Redesigning a minibinder for a Corallococcus MGMT family protein, one trial at a time

The target is an MGMT family protein from Corallococcus, and the binder is a minibinder of 83 residues.

Target sequence: MPPKKPAAAPLPFHESVMHQVRSIPRGEVRSYAQVALYAGRPGGARGVGRELKLLPGTRTQVPWWRVIRSDGTLAPPVAHEQARRLRLEGVTVSERGQVFRVALKDREDG

Starting binder sequence: MPPRELTPAEIERVLEELVRRRSGPRRRNAESLLRRFRAYVAHPGDDRADDVRMVIGVVADYEDIADPTMRSLIASLERLLAQ

Computed backbone of the complex, before any changes:
Amino acid sequence: MPPKKPAAAPLPFHESVMHQVRSIPRGEVRSYAQVALYAGRPGGARGVGRELKLLPGTRTQVPWWRVIRSDGTLAPPVAHEQARRLRLEGVTVSERGQVFRVALKDREDG
Amino acid sequence: MPPRELTPAEIERVLEELVRRRSGPRRRNAESLLRRFRAYVAHPGDDRADDVRMVIGVVADYEDIADPTMRSLIASLERLLAQ
Repeated sequence: MPPKKPAAAPLPFHESVMHQVRSIPRGEVRSYAQVALYAGRPGGARGVGRELKLLPGTRTQVPWWRVIRSDGTLAPPVAHEQARRLRLEGVTVSERGQVFRVALKDREDG
Repeated sequence: MPPRELTPAEIERVLEELVRRRSGPRRRNAESLLRRFRAYVAHPGDDRADDVRMVIGVVADYEDIADPTMRSLIASLERLLAQ
């Protein structure tokens, strides 16, 4: 009889969010809602945004720029920098007025 | 040695100097932080505090966070936003 694996404690939401964001490949994007779903909190998109803001000084270890809004738009305070990083990864980001949006061809279905 | 706590006026002056001394993405991000900081000070609120937190993370990506001035800036901003 194979030994049972010990039950792993559930990850706190912030650790689950970091794990999911860290796993987004270069050149791909996910919405806040998708990250929340895979982190185990469907409907927790605002919570994902909050968790990503809690990482000053360690933010460079998580590819936060690969997380976008469900409609494909980028968050205004960081949109220029986010677009810059995404474009370096081959993601098409359009700018119309002050709104930055990832092209549909570069988004996963939500 | 603990970082010195900066007043809001001192924070603004450090951010203005950061903007002046940088170019390219570093300058653009410092300008965003300064703009969001000013907006927060003028009309404090959770959304404006969140905007500042978001841009602090980006600025910290580009700066030497072991530098005493940067440490003081980041610590002072975090303290101000926690009020």

The structures described here are modelled, and every verdict of better or worse comes from predicted interface scores, not from measured affinities.

Trial 1 combines three substitutions in the starting design: p.Ser32Ala, p.Met54Phe and p.Glu78Leu. The predicted affinity conferred by the trio trails that of the best design so far by a wide margin, so the starting design stands. In that design, the binder's Ser32, on helix 2, hydrogen-bonds through its side chain to the backbone of the target's Pro77. Met54, on helix 3, sits against the target's Lys53, Ala75, Pro77 and Val78, while Glu78, on helix 4, makes only marginal contact with the target's Pro56. The model of the variant is too uncertain to read new contacts from. Alanine cannot make serine's side-chain hydrogen bond, which may contribute, but the three changes cannot be separated.

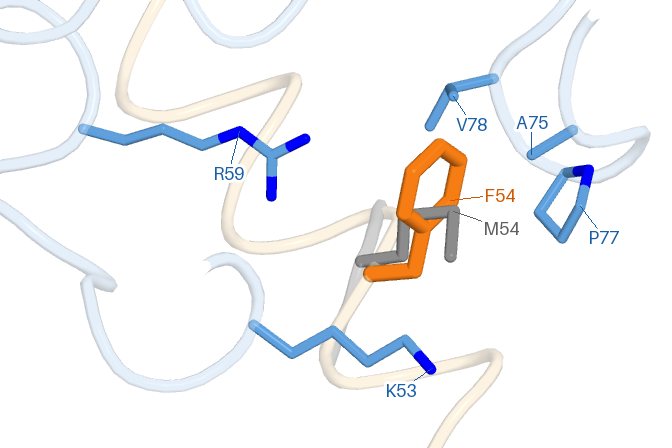
Met54 of the binder in gray and its replacement in p.Met54Phe in orange, laid onto the earlier design's pose, with target residues Lys53, Arg59, Ala75, Pro77 and Val78 in blue. These views use one predicted model apiece and draw its polar contacts as dashes; some don't hold up in repeat predictions, and the text doesn't count them.

Trial 2 makes a single substitution on helix 3, p.Tyr62Ser. For this binder, it is predicted to hinder binding severely, and Tyr62 is kept. The binder's Tyr62 hydrogen-bonds to the target's Glu81 and Arg84 and also lies against Glu81. With serine there, the model no longer settles on a trustworthy placement, so its contacts can't be compared. A plausible reason is size: serine keeps a hydroxyl but has far less side chain with which to reach and cover the target.

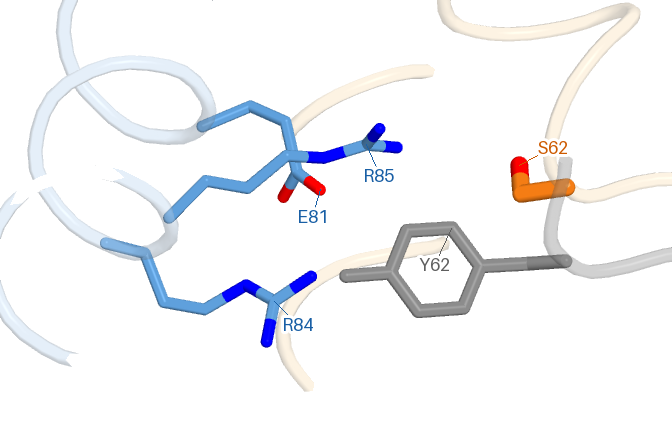
The binder's Tyr62 and its replacement in p.Tyr62Ser, with target residues Glu81, Arg84 and Arg85.

Trial 3 turns to the neighboring position on helix 3 with p.Asp61Glu. Relative to the best design so far, this substitution seems to favor complex formation with the target, according to the prediction, and Glu61 is carried forward. The binder's Asp61 forms a salt bridge with the target's Arg85. Glu61 keeps that salt bridge, adds a hydrogen bond to the target's Trp64 and rests against Thr60. The likely reason is reach: glutamate carries the same charge as aspartate on a longer side chain.

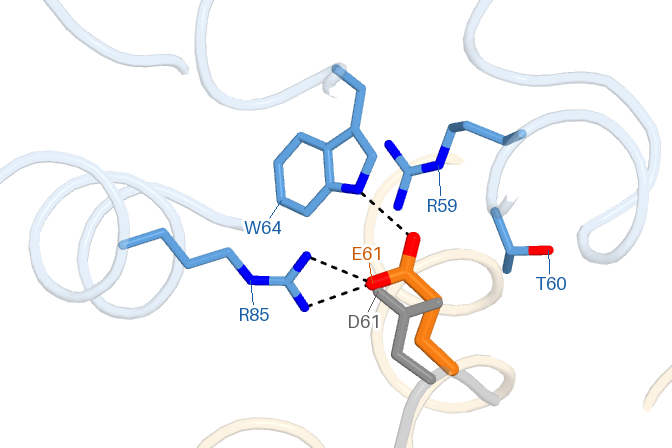
The binder's Asp61 and its replacement in p.Asp61Glu, with target residues Arg59, Thr60, Trp64 and Arg85.

Trial 4 brings together p.Arg36His, p.Glu61Ser and p.Tyr62Phe. The affinity predicted for this combination trails that of the best design so far by a large margin, and none of the three is kept. On helix 2, His36 still touches the target's Pro77, as Arg36 did. On helix 3, Ser61 keeps only a hydrogen bond to the target's Arg85, giving up the salt bridge and the contacts with Trp64 and Thr60. Phe62 still lies against the target's Glu81 but loses the hydrogen bonds to Glu81 and Arg84. The shared theme is probably lost polar and charged pairing, though the trial cannot say which substitution costs most.

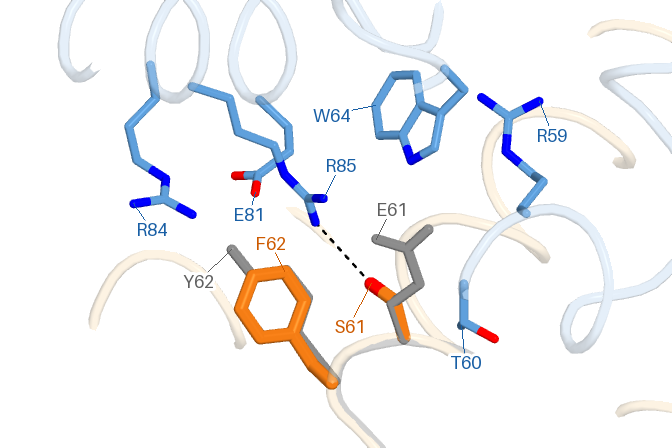
The binder's residues 61 and 62 before and after p.Glu61Ser and p.Tyr62Phe, with target residues Arg59, Thr60, Trp64, Glu81, Arg84 and Arg85.

Trial 5 tests p.Pro25Asn on helix 2. For this binder, the substitution is predicted to hinder binding strongly, and Pro25 remains. The binder's Pro25 rests against the target's Arg84. The variant has no reliable modelled pose, so what Asn25 would touch is unknown. Asparagine is polar but uncharged, so it offers Arg84 no salt bridge in exchange for the proline's contact; that may be part of the story, but the contacts do not settle it.

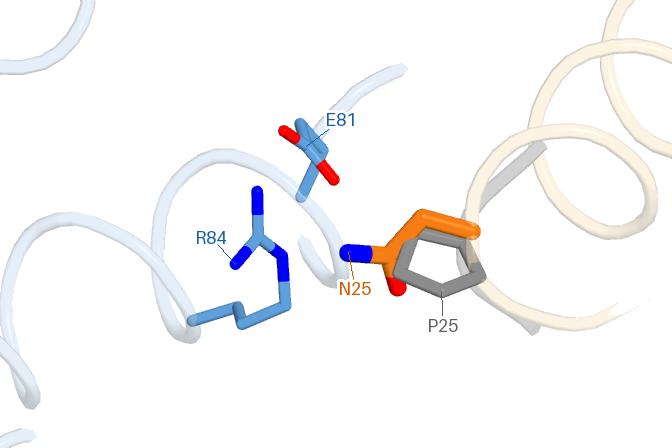
The binder's Pro25 and its replacement in p.Pro25Asn, laid onto the earlier design's pose, with target residues Glu81 and Arg84.

Trial 6 goes back to helix 3 with p.Tyr62Asn. Relative to the best design so far, it seems to disfavor complex formation with the target, a plain loss by prediction, and Tyr62 stays. Asn62 retains a hydrogen bond to the target's Glu81, but the bond to Arg84 and the packing against Glu81 both disappear. The inference is that one polar contact does not make up for the lost bulk of the tyrosine.

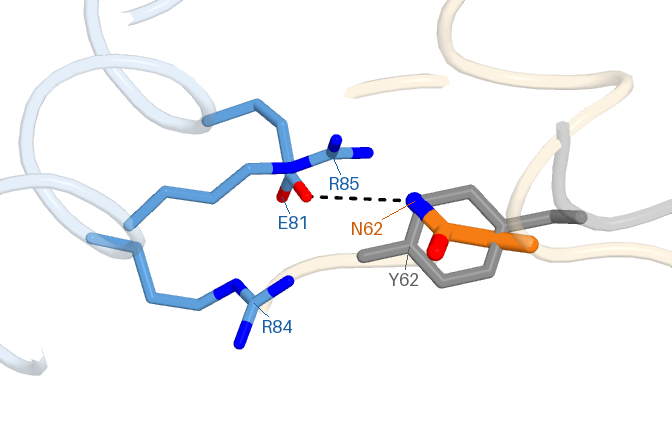
The binder's Tyr62 and its replacement in p.Tyr62Asn, with target residues Glu81, Arg84 and Arg85.

Trial 7 joins p.Pro25Asp and p.Arg36Phe on helix 2 with p.Ile56Ala on helix 3. The predicted affinity conferred by the set exceeds that of the best design so far, and all three substitutions are carried forward. Asp25 still rests against the target's Arg84 and now forms a salt bridge with it, although it also sits near the like-charged Glu81. Phe36 covers both Pro76 and Pro77 of the target, where Arg36 touched only Pro77. Position 56 of the binder is marginal either way, brushing the target's Pro56 as isoleucine and Leu55 as alanine. New charge pairing and a greasy ring against prolines are both reasonable explanations, but the gain belongs to the set.

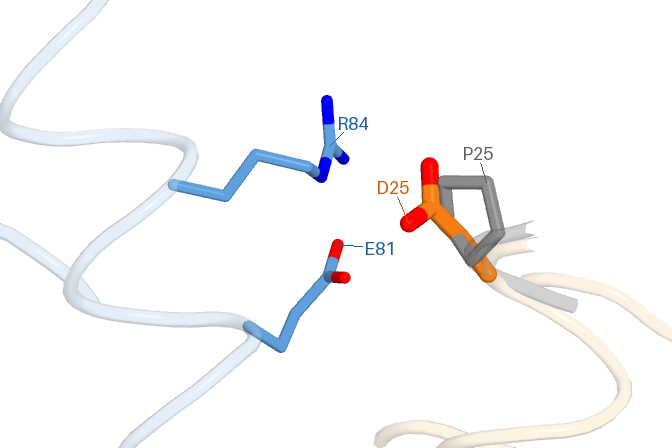
The binder's Pro25 and its replacement in p.Pro25Asp, with target residues Glu81 and Arg84.

Trial 8 combines p.Arg28Leu, p.Phe36Trp and p.Glu78Asp. For this binder, the combination is predicted to be roughly binding-neutral, and the best design so far is unchanged. On helix 2, Leu28 keeps Arg28's contact with the target's His80, and Trp36 covers Pro76 and Pro77 just as Phe36 does. On helix 4, the shorter Asp78 has a weaker hold on the target's Leu55. Elsewhere, Met54 loses its contact with the target's Pro77 and Glu61 loses Thr60. Similar contacts at positions 28 and 36 may explain the near tie, though opposing effects could also cancel.

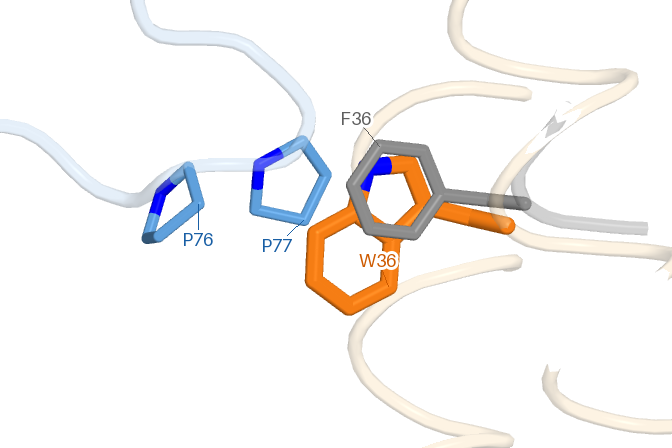
The binder's Phe36 and its replacement in p.Phe36Trp, with target residues Pro76 and Pro77.

Trial 9 trims helix 3 with p.Val55Ala. Relative to the best design so far, it seems to leave complex formation with the target about the same, as predicted, and Val55 is retained. Val55 sits against the target's Pro77; the smaller Ala55 only grazes Pro77 and Val78. The binder's Arg53 picks up a contact with the target's Leu55, while Glu61 loses its contact with Thr60. The new arginine contact may offset the smaller side chain, or Val55 may simply contribute little.

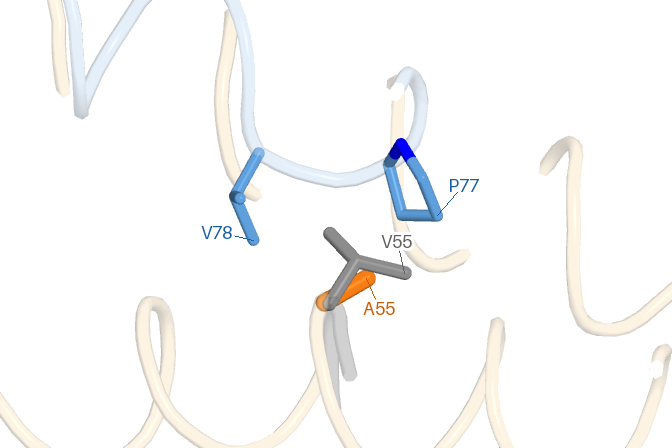
The binder's Val55 and its replacement in p.Val55Ala, with target residues Pro77 and Val78.

Trial 10 applies p.Asp50Glu, p.Met54Gln and p.Glu78Asn together. The predicted affinity of this variant trails that of the best design so far by a wide margin, so none is adopted. The binder also settles in a different pose. Glu50 loses the salt bridge that Asp50 made with the target's Lys53, and Asn78 loses Glu78's contact with Leu55. Met54 had covered Lys53, Ala75, Pro77 and Val78, with its backbone hydrogen-bonded to the target's Arg59; Gln54 instead lies against Pro42 and Gly43. Replacing a hydrophobic side chain with a polar one at position 54 is a possible cause, but the trial does not isolate it.

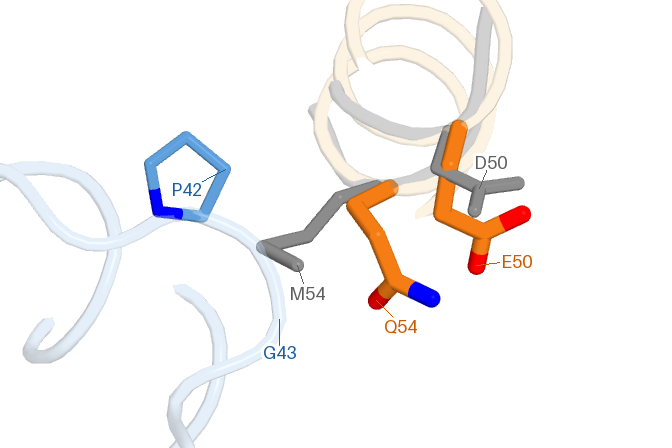
The binder's residues 50 and 54 before and after p.Asp50Glu and p.Met54Gln, with the old binder laid onto the new pose and target residues Pro42 and Gly43.

Trial 11 examines helix 2 alone with p.Phe36Val. For this binder, the substitution is predicted to hinder binding, and Phe36 is kept. Val36 has no lasting contact with the target, so the cover over Pro76 and Pro77 is gone. The binder's Ser32 also loses its hydrogen bond to the backbone of Pro77, and Glu61 loses Thr60. Valine is hydrophobic too, so the likely shortfall is size rather than greasiness.

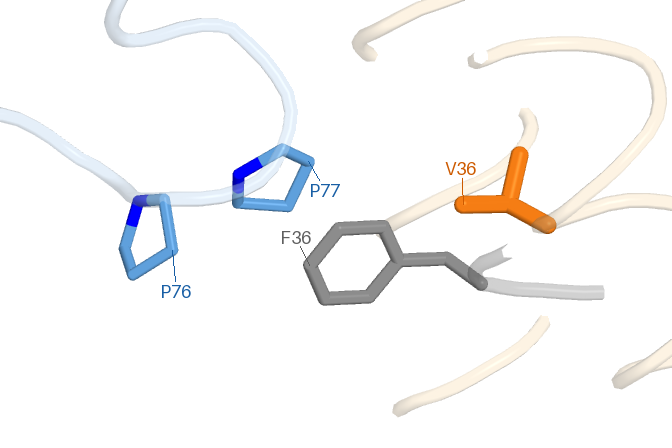
The binder's Phe36 and its replacement in p.Phe36Val, with target residues Pro76 and Pro77.

Trial 12 removes a charge on helix 3 with p.Asp50Gln. Relative to the best design so far, it seems to leave complex formation with the target nearly unaffected in the prediction, and Asp50 stays. The salt bridge to the target's Lys53 is lost, but Gln50 lies against the target's Arg50 instead. The binder's Ala60 gains a contact with the target's Pro56, while Glu61 gives up Thr60. The new contacts may compensate, which suggests that this salt bridge is not indispensable.

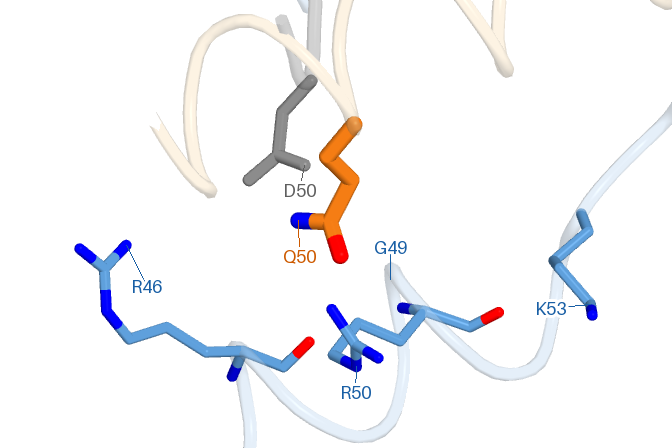
The binder's Asp50 and its replacement in p.Asp50Gln, with target residues Arg46, Gly49, Arg50 and Lys53.

Trial 13 places a glycine on helix 3 with p.Ala60Gly. The predicted affinity conferred by this substitution exceeds that of the best design so far, and Gly60 is carried forward. The contacts give little reason for it. Ala60 has no lasting contact with the target, Gly60 only grazes the target's Pro56, and Glu61 loses its packing on Thr60. Glycine usually makes a helix less stable, so general chemistry does not account for the gain either.

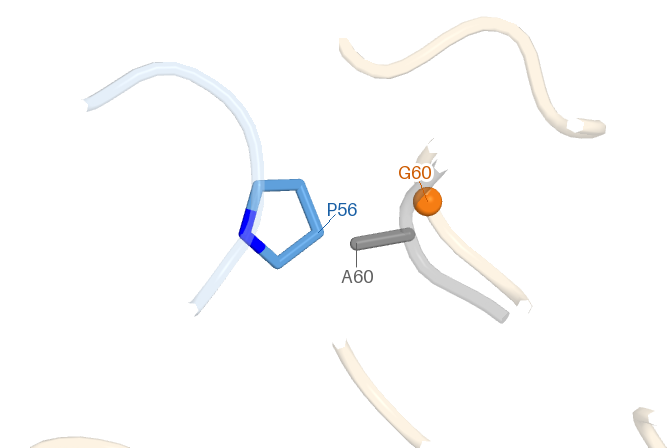
The binder's Ala60 and its replacement in p.Ala60Gly, with target residue Pro56.

Trial 14 puts an acid on helix 3 with p.Tyr62Glu. For this binder, the change is predicted to hinder binding, and Tyr62 remains. Glu62 makes no lasting contact with the target, so the hydrogen bonds to Glu81 and Arg84 and the packing on Glu81 all vanish. Asp25 of the binder also moves out of the range of Glu81. A likely reason is charge: a second acid facing Glu81 should be unwelcome, and the nearby Arg84 does not rescue it in the model.

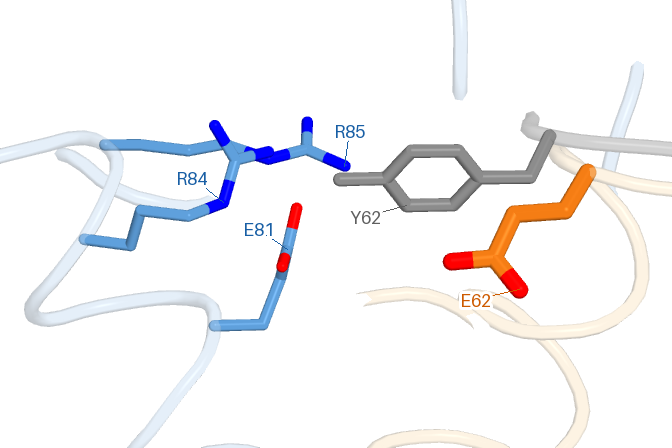
The binder's Tyr62 and its replacement in p.Tyr62Glu, with target residues Glu81, Arg84 and Arg85.

Trial 15 tries p.Asn29His on helix 2. Relative to the best design so far, it seems to disfavor complex formation with the target, and the predicted drop is large, so Asn29 stays. Locally little appears wrong: His29 keeps the hydrogen bond to the target's Glu81 and adds packing against it. The damage shows at the binder's Asp25, which loses both its salt bridge and its packing with the target's Arg84. Perhaps the bulkier ring disturbs that neighboring pairing.

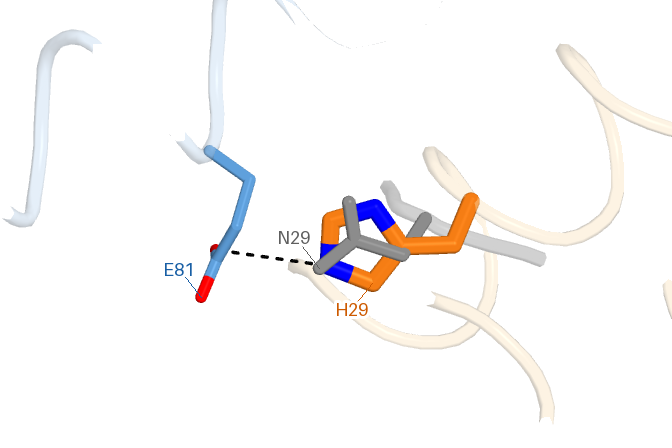
The binder's Asn29 and its replacement in p.Asn29His, with target residue Glu81.

Trial 16 swaps one ring for another on helix 2 with p.Phe36Tyr. Its predicted affinity about equals that of the best design so far, and Phe36 is retained. Tyr36 still lies against the target's Pro77 but gives up Pro76. The ring that the two side chains share probably explains why so little changes.

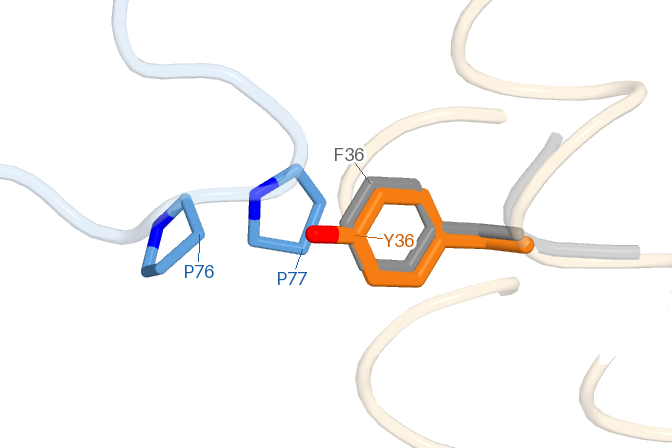
The binder's Phe36 and its replacement in p.Phe36Tyr, with target residues Pro76 and Pro77.

Trial 17 cuts the same side chain back with p.Phe36Ala. For this binder, the substitution is predicted to hinder binding, and Phe36 stays. Ala36 has no lasting contact with the target. Ser32 loses its hydrogen bond to the backbone of the target's Pro77, and Met54 loses its packing on that proline. As with valine, the side chain is probably too small to cover the prolines.

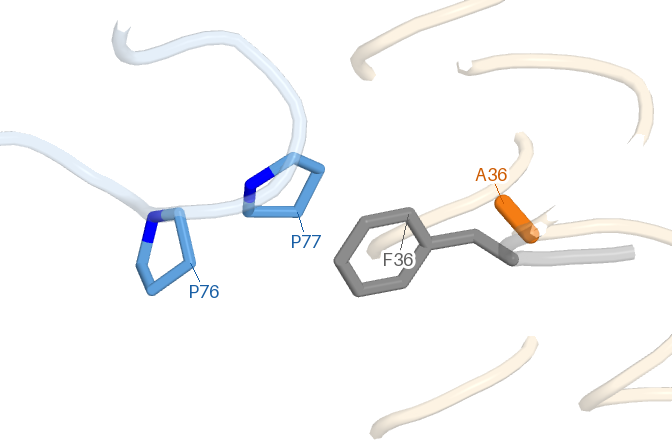
The binder's Phe36 and its replacement in p.Phe36Ala, with target residues Pro76 and Pro77.

Trial 18 goes from the smallest residue to a large one on helix 3 with p.Gly60Tyr. Relative to the best design so far, it seems to leave complex formation with the target about unchanged, by prediction, and Gly60 is kept. Tyr60 rests against the target's Pro56, which Gly60 merely grazes. The added contact brings no predicted gain, and the contacts do not show why.

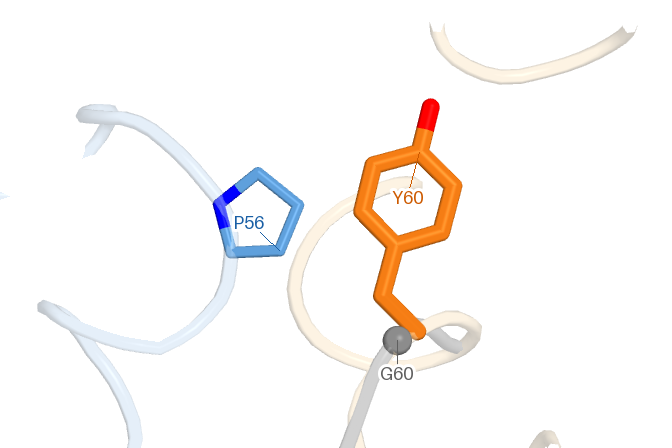
The binder's Gly60 and its replacement in p.Gly60Tyr, with target residue Pro56.

The best design overall is therefore the one from trial 13. It carries p.Pro25Asp, p.Arg36Phe, p.Ile56Ala, p.Ala60Gly and p.Asp61Glu, and is predicted to be far better than the starting design.

Final binder sequence: MPPRELTPAEIERVLEELVRRRSGDRRRNAESLLRFFRAYVAHPGDDRADDVRMVAGVVGEYEDIADPTMRSLIASLERLLAQ

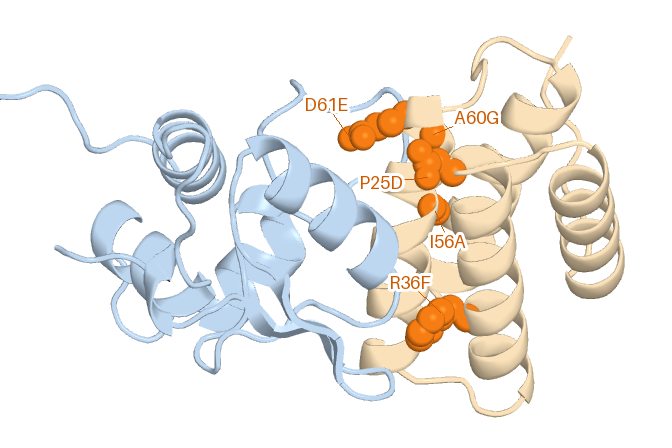
The whole final complex, with the target in pale blue, the binder in pale orange and the side chains that differ from the start as orange spheres.

What does this target want from a binder? The predictions favor helices 2 and 3 carrying most of the interface. Position 62 has the clearest demand: a tyrosine, large enough to cover the target's Glu81 and polar enough to hydrogen-bond with Glu81 and Arg84. Serine, asparagine and glutamate all fare worse there, and phenylalanine fails in company with other changes. Position 36 favors a broad aromatic ring over Pro76 and Pro77. Phenylalanine and tyrosine are nearly equivalent, tryptophan is tolerated within a neutral set, and valine and alanine are too small.

Acids suit the spots facing the target's arginines. Glutamate at 61 improves on aspartate, reaching Arg85 and Trp64, whereas its contact with Thr60 comes and goes without a consistent effect. Aspartate at 25 pairs with Arg84, though its benefit was seen only alongside other changes. Asparagine at 29 is best left alone, since histidine there goes with the loss of that pairing. Met54 covers a hydrophobic patch, and both variants that replaced it did badly, but never with that change alone.

Other positions are more forgiving. Glutamine at 50 and alanine at 55 cost little, and position 60 accepts glycine or tyrosine about equally, with alanine somewhat behind glycine for reasons the contacts leave open. The main things to avoid are small side chains at 36 and 62, and an extra acid at 62 near Glu81.